The starting design is a 120-residue nanobody that sits against a bacterial protein containing a transcriptional coactivator p15 (PC4) C-terminal domain, touching it with all three CDR loops.

Starting design: EVQLVESGGGLVQPGGSLTLSCAASGFTFSYYWMAWYRQAPGKKRELVAGVDPFGSTDYMDSVKGRFTISRDNAKNSVYLQMNSLRAEDTAVYYCAAMDWIGDPSDKDYWGQGTLVTVSS

Target: MSDLKYEIKKSIGVIGEGTKGWKKEVNLVSWNERKPKLDIRDWDENHEKMGRGITLSRSEVEELKKLLVAFDPEEMEA

Backbone model:
Amino acid sequence: MSDLKYEIKKSIGVIGEGTKGWKKEVNLVSWNERKPKLDIRDWDENHEKMGRGITLSRSEVEELKKLLVAFDPEEMEA
Amino acid sequence: EVQLVESGGGLVQPGGSLTLSCAASGFTFSYYWMAWYRQAPGKKRELVAGVDPFGSTDYMDSVKGRFTISRDNAKNSVYLQMNSLRAEDTAVYYCAAMDWIGDPSDKDYWGQGTLVTVSS
């Protein structure tokens, strides 16, 4: 079995829905019992399986917030 | 130092089988998405098969049902069982290790490759 451990410490929200009940979620996750970080990745319905994702430190979250506030998603339609 | 060392390549007739092996060292193998890529002369490198840290697998369409990826975390090794080989499977096969958690301090790693030639 895998040595990789994780725990979802807080559910932040769902930012997208995929197929077969998978959702793109934002959570506070502790990997290997370490200090929790913000985590963005796809999860199945029961949080038993997950996709590859990204983790963000506190400072990275603060910078991402600033960038997203300034970014107009309508630019993705050009 | 990180090393990914592929073995098991060779010359095989169409319809034959080969098992590729990749021995890993220098990083925490069980935390990584492990994959086999291949590149034929003059073609782009393409993902053949992958297996995540929890054992879930994924395959390119043209190899589904013929190839099987597996990992042994106790031996820090990943394998590709290739059955029903075809001429279009001829390529250099590369072992790759890709960060699963997504921490920017972690790097992706590549092996040097092992040649598989399918020829009648």

Numbering is sequential along each chain. CDR1 and CDR2 lie mainly against the target's N-terminal stretch, around Leu4, while CDR3 follows the target from Met50 to Thr55 and reaches its Trp31, Lys37 and Arg41. All structures and binding effects here are computed, and none has been tested experimentally. Each variant makes one replacement in the baseline, the best binder so far.

Problem: Asp99 in CDR3 has a backbone-involving hydrogen bond with target Arg52. Would D99I bind any differently from the baseline?

Solution: Yes, it is predicted to bind more weakly. The variant cannot be placed reliably on the target. A branched hydrocarbon may be a poor neighbor for the charged arginine.

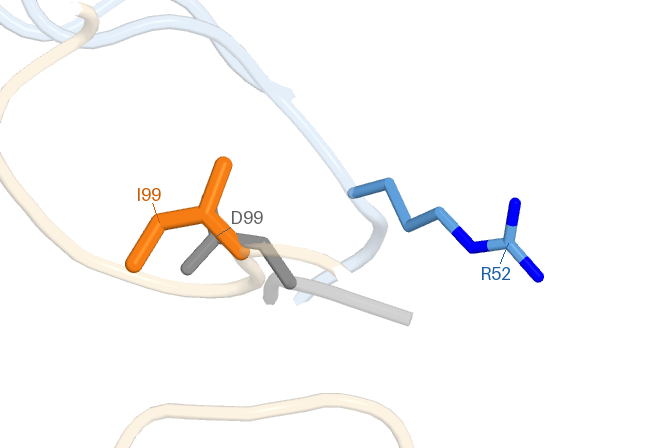
D99I is shown beside target Arg52, with the old side chain gray, the new one orange and the target blue. Only one of the repeated predictions is pictured each time, with dashes for its possible hydrogen bonds; the text follows the consensus of the predictions, so the two can differ.

Problem: Trp100 in CDR3 rests on target Met50, Gly51 and Arg52, and its backbone hydrogen-bonds to target Arg41. On a budget that covers only improvements, does W100S qualify?

Solution: It doesn't; predicted binding goes down. No dependable pose emerges, and serine is probably too small to cover the surface beneath the ring.

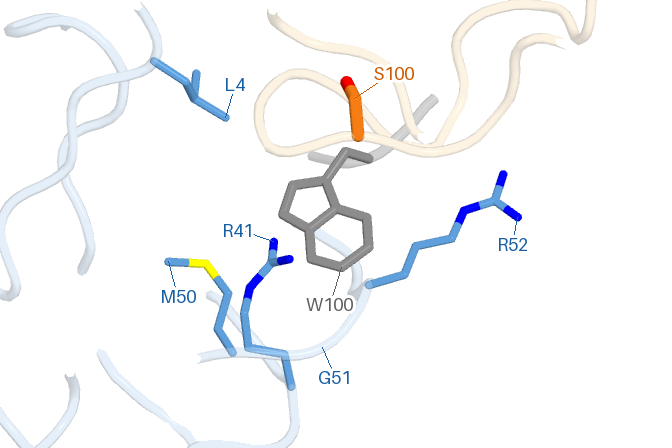
W100S is laid onto the baseline pose with target Leu4, Arg41 and Met50 to Arg52.

Problem: Pro53 in CDR2 lies against target Leu4 and makes a backbone hydrogen bond with target Ser2. Is P53S an upgrade or a downgrade?

Solution: A predicted downgrade, with uncertain placement. Proline's ring restricts the backbone, so serine may loosen the loop while offering the leucine less nonpolar surface.

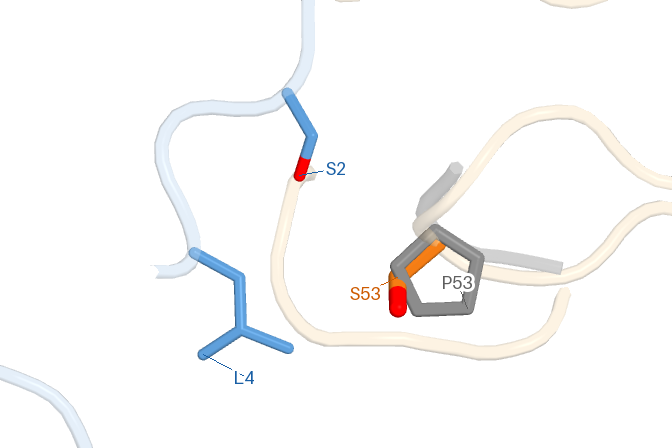
P53S is laid onto the baseline pose with target Ser2 and Leu4.

Problem: Binder Asp99 still has its hydrogen bond with target Arg52. Would D99S be preferred over the baseline?

Solution: Yes, it is predicted to bind better and becomes the baseline. Ser99 only grazes target Arg52, and binder Pro53 and Phe54 lose their contacts with target Ser2, so the contacts do not explain the gain. Since isoleucine fares worse, this position may favor a small, neutral side chain.

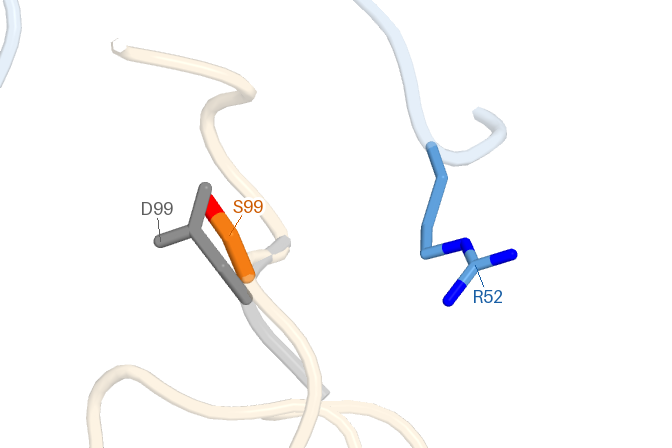
D99S is shown beside target Arg52.

Problem: Ile101 in CDR3 nestles against target Trp31 and Thr55, its backbone hydrogen-bonded to target Arg41. Does I101L lose affinity?

Solution: Yes, predicted affinity is lost, and the pose becomes unclear. Leucine is similarly hydrophobic and equal in size, which suggests that where the side chain branches matters.

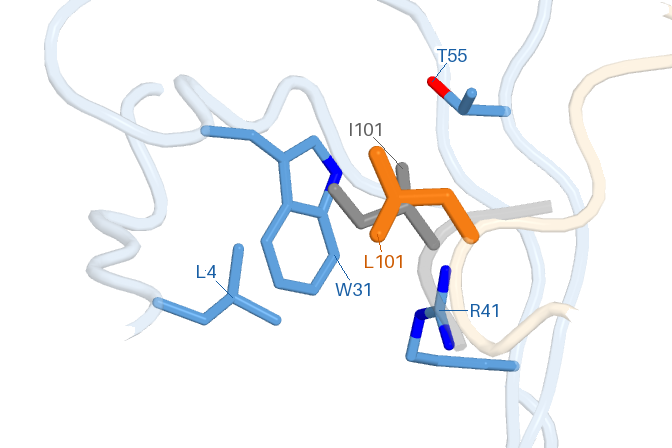
I101L is shown with target Leu4, Trp31, Arg41 and Thr55.

Problem: Gly102 in CDR3 hydrogen-bonds to target Thr55, backbone to backbone. Would G102D change how strongly the nanobody binds?

Solution: Yes, modeled binding is far weaker, with no trustworthy placement. Where two backbones approach this closely, there may be no room for a side chain.

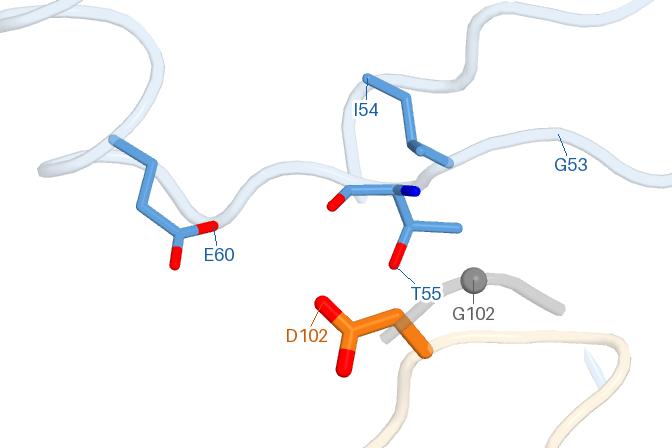
G102D is shown with target Gly53, Ile54, Thr55 and Glu60.

Problem: Asp52 in CDR2 has no consistent contact with the target. If only stronger binders are worth making, does D52V qualify?

Solution: It doesn't; predicted binding falls sharply and the pose is unresolved. Target contacts do not explain this, but the aspartate may help hold the binder's own loops in shape.

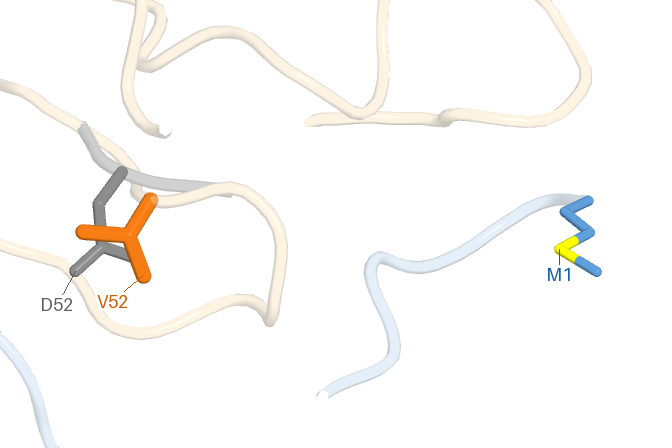
D52V is shown with target Met1.

Problem: Binder Ile101 touches target Trp31 and Thr55 and bonds through its backbone to target Arg41. Is I101R an upgrade or a downgrade?

Solution: A large predicted downgrade. No reliable complex emerges. Arginine would bring positive charge to a largely nonpolar contact beside target Arg41, which may be why it costs more than leucine.

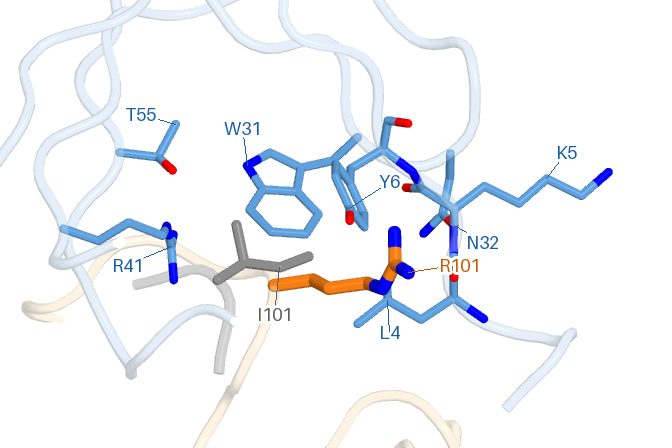
I101R is laid onto the baseline pose among target residues including Leu4, Trp31, Arg41 and Thr55.

Problem: Trp33 in CDR1 leans on target Arg52. Would W33R be preferred for engaging the target?

Solution: No, the baseline is predicted to bind far better. The variant's position is uncertain. An aromatic face suits an arginine, whereas a second positive charge probably repels it.

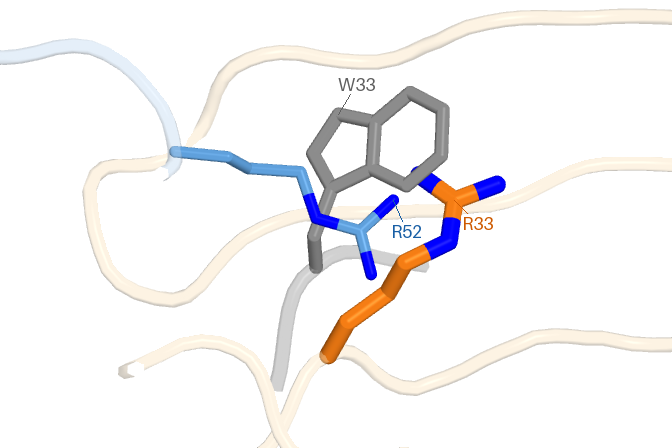
W33R is shown beside target Arg52.

Problem: Binder Gly102 pairs with the backbone of target Thr55. Does G102T lose affinity?

Solution: Yes, the predicted loss is large, and no clear pose remains. Neutral threonine suffers as aspartate does, pointing to crowding or a need for glycine's backbone freedom more than to charge.

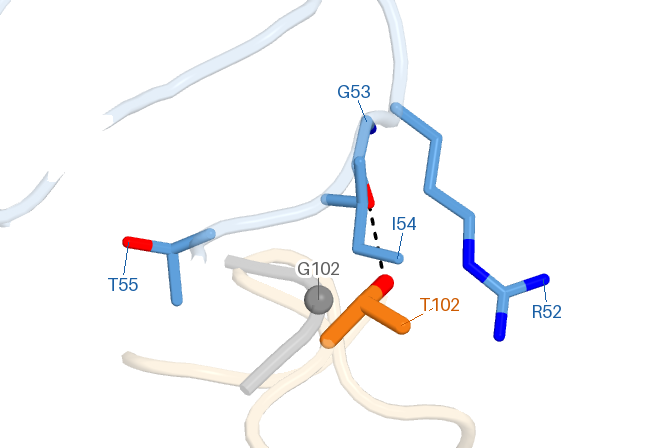
G102T is shown with target Arg52 to Thr55.

Problem: Binder Trp100 covers target Met50, Gly51 and Arg52 and has a backbone bond to target Arg41. Would W100F bind any differently from the baseline?

Solution: Yes, it is predicted to bind more strongly and is carried forward with D99S. Phe100 keeps those contacts and adds a hydrogen bond between its backbone and that of target Gly53. The smaller ring may let the loop settle closer while preserving packing that serine cannot supply.

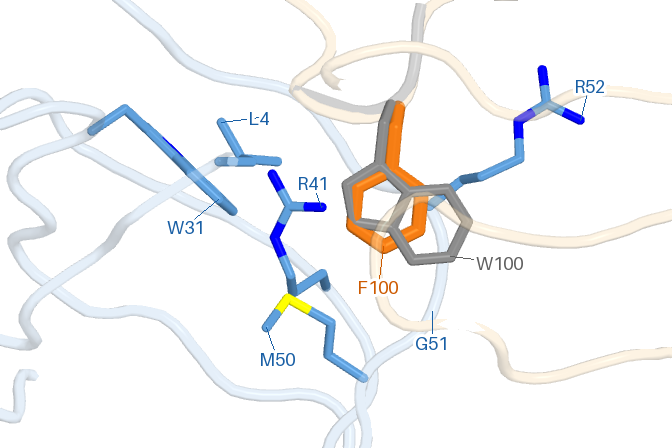
W100F is shown with target Leu4, Trp31, Arg41 and Met50 to Arg52.

Problem: Phe54 in CDR2 sits against target Leu4, Tyr6 and Met50. With a budget for improvements alone, does F54R qualify?

Solution: It doesn't; computed binding goes down. Arg54 still touches target Tyr6 and Met50 and hydrogen-bonds to the backbone of target Leu4. New bonds appear elsewhere, including binder Ser30 replacing binder Tyr31 as partner to target Asn32. They apparently cannot offset the nonpolar packing lost at target Leu4.

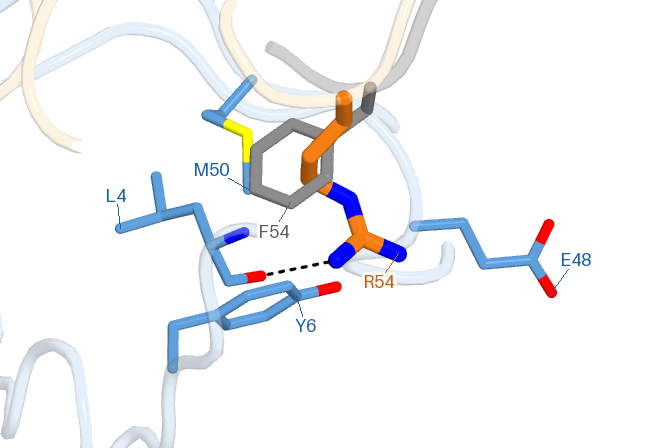
F54R is shown with target Leu4, Tyr6, Glu48 and Met50.

Problem: Binder Phe54 again starts against target Leu4, Tyr6 and Met50. Is F54M an upgrade or a downgrade?

Solution: A predicted downgrade. Met54 retains only target Met50, and among other shifts binder Trp33 leaves target Arg52. A broad ring seems to span this patch better than a flexible chain, even a hydrophobic one.

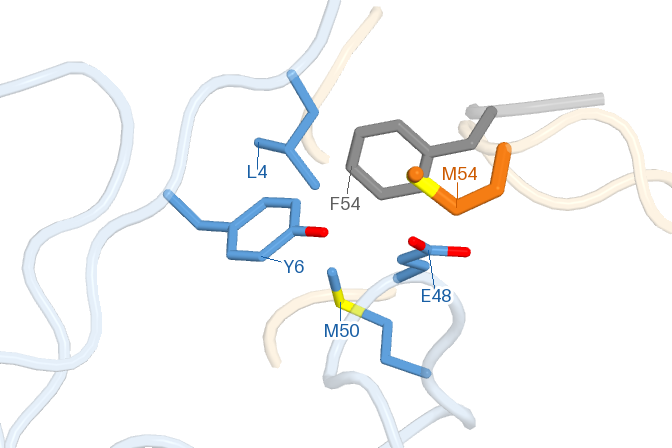
F54M is shown with target Leu4, Tyr6, Glu48 and Met50.

Problem: Pro104 in CDR3 only brushes target Thr55 and Glu60. Would P104S be preferred over the baseline?

Solution: Yes, it is predicted to bind far better and joins the baseline. Ser104 hydrogen-bonds to Glu60 on a target helix, while binder Ile101 and Asp103 gain packing against target Thr55. Serine can donate a hydrogen bond where proline cannot, and its flexibility may help its neighbors settle.

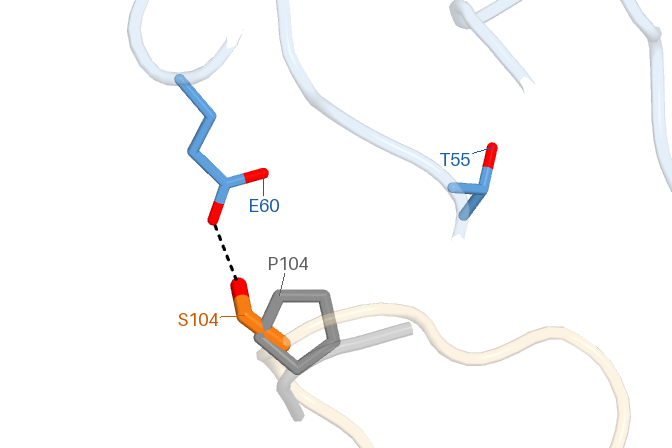
P104S is shown with target Thr55 and Glu60.

Problem: In this baseline, binder Pro53 rests on target Leu4 and again has its backbone bond to target Ser2. Does P53T lose affinity?

Solution: Yes, predicted affinity drops steeply. Thr53 merely skims target Met1, and binder Phe54 loses target Leu4 and Tyr6. A new salt bridge from binder Asp106 to target Arg34 does not compensate. Proline probably helps position the neighboring aromatic ring.

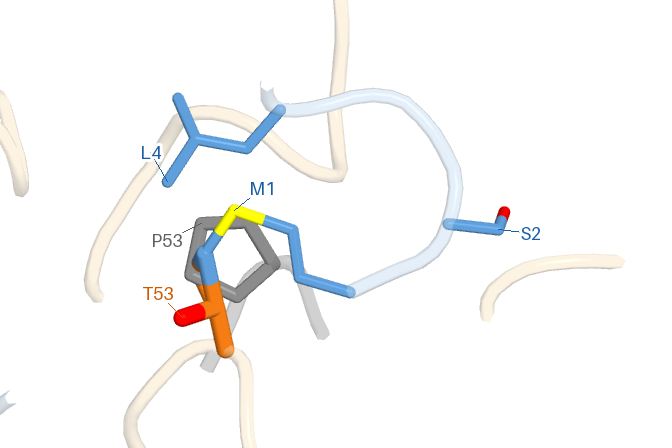
P53T is shown with target Met1, Ser2 and Leu4.

Problem: Binder Pro53 contacts target Ser2 and Leu4 as before. Would P53D bind any differently from the baseline?

Solution: Yes, it is expected to bind far more weakly, and it has no dependable pose. Like serine and threonine, aspartate gives up the rigid ring, and its charge likely suits the leucine poorly.

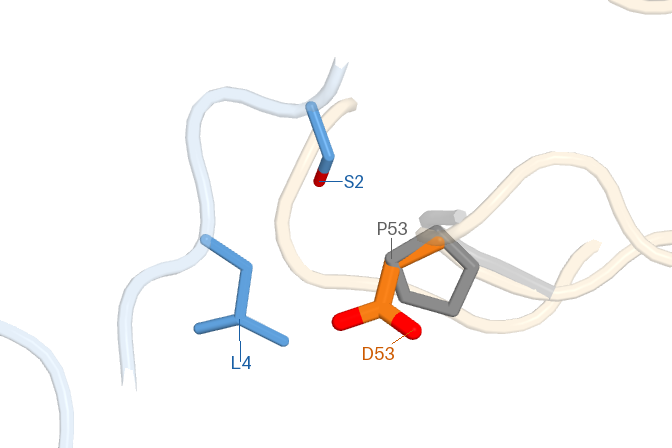
P53D is laid onto the baseline pose with target Ser2 and Leu4.

Problem: Tyr31 in CDR1 lies across target Asp3, Leu4 and Asn32, hydrogen-bonding to the asparagine. If only gains earn a place, does Y31L qualify?

Solution: It doesn't; predicted binding goes down. Leu31 makes only glancing contact with target Leu4, Asn32 and Arg34, and binder Ile101 trades packing on target Leu4 and Thr55 for backbone bonding to the latter. Leucine probably lacks the reach of tyrosine, and it has no hydroxyl to offer.

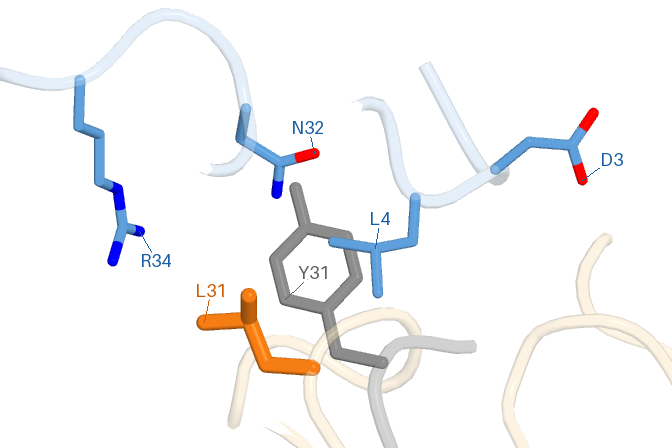
Y31L is shown with target Asp3, Leu4, Asn32 and Arg34.

The best design in the series is D99S/W100F/P104S, which has a confidently modeled interface and is predicted to bind far better than the start.

Final design: EVQLVESGGGLVQPGGSLTLSCAASGFTFSYYWMAWYRQAPGKKRELVAGVDPFGSTDYMDSVKGRFTISRDNAKNSVYLQMNSLRAEDTAVYYCAAMSFIGDSSDKDYWGQGTLVTVSS

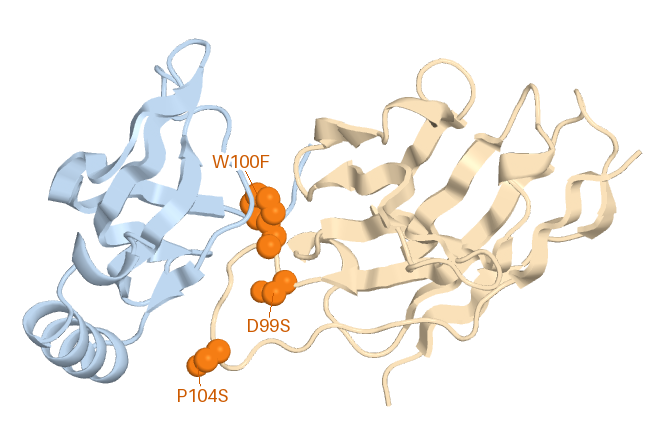
The whole final complex is shown with the target pale blue, the binder pale orange and the side chains that differ from the start as orange spheres.

Against this target, the predictions favor a CDR3 whose backbone can hydrogen-bond to target Arg41, Gly53 and Thr55. In the binder, that means small, neutral Ser99, an aromatic ring at 100 (phenylalanine over tryptophan), branched Ile101 against target Trp31, and glycine at 102. Polar residues follow, with binder Asp103 forming a salt bridge to target Lys37 and binder Ser104 bonding to target Glu60.

In the other loops, the predictions favor rings: binder Tyr31, Pro53 and Phe54 around target Leu4, and binder Trp33 against target Arg52. They disfavor trading those rings for flexible or small polar side chains, placing arginine at binder position 33 or 101 near the target's own arginines, and adding bulk at 102. They also favor keeping binder Asp52, even though it has no steady hold on the target.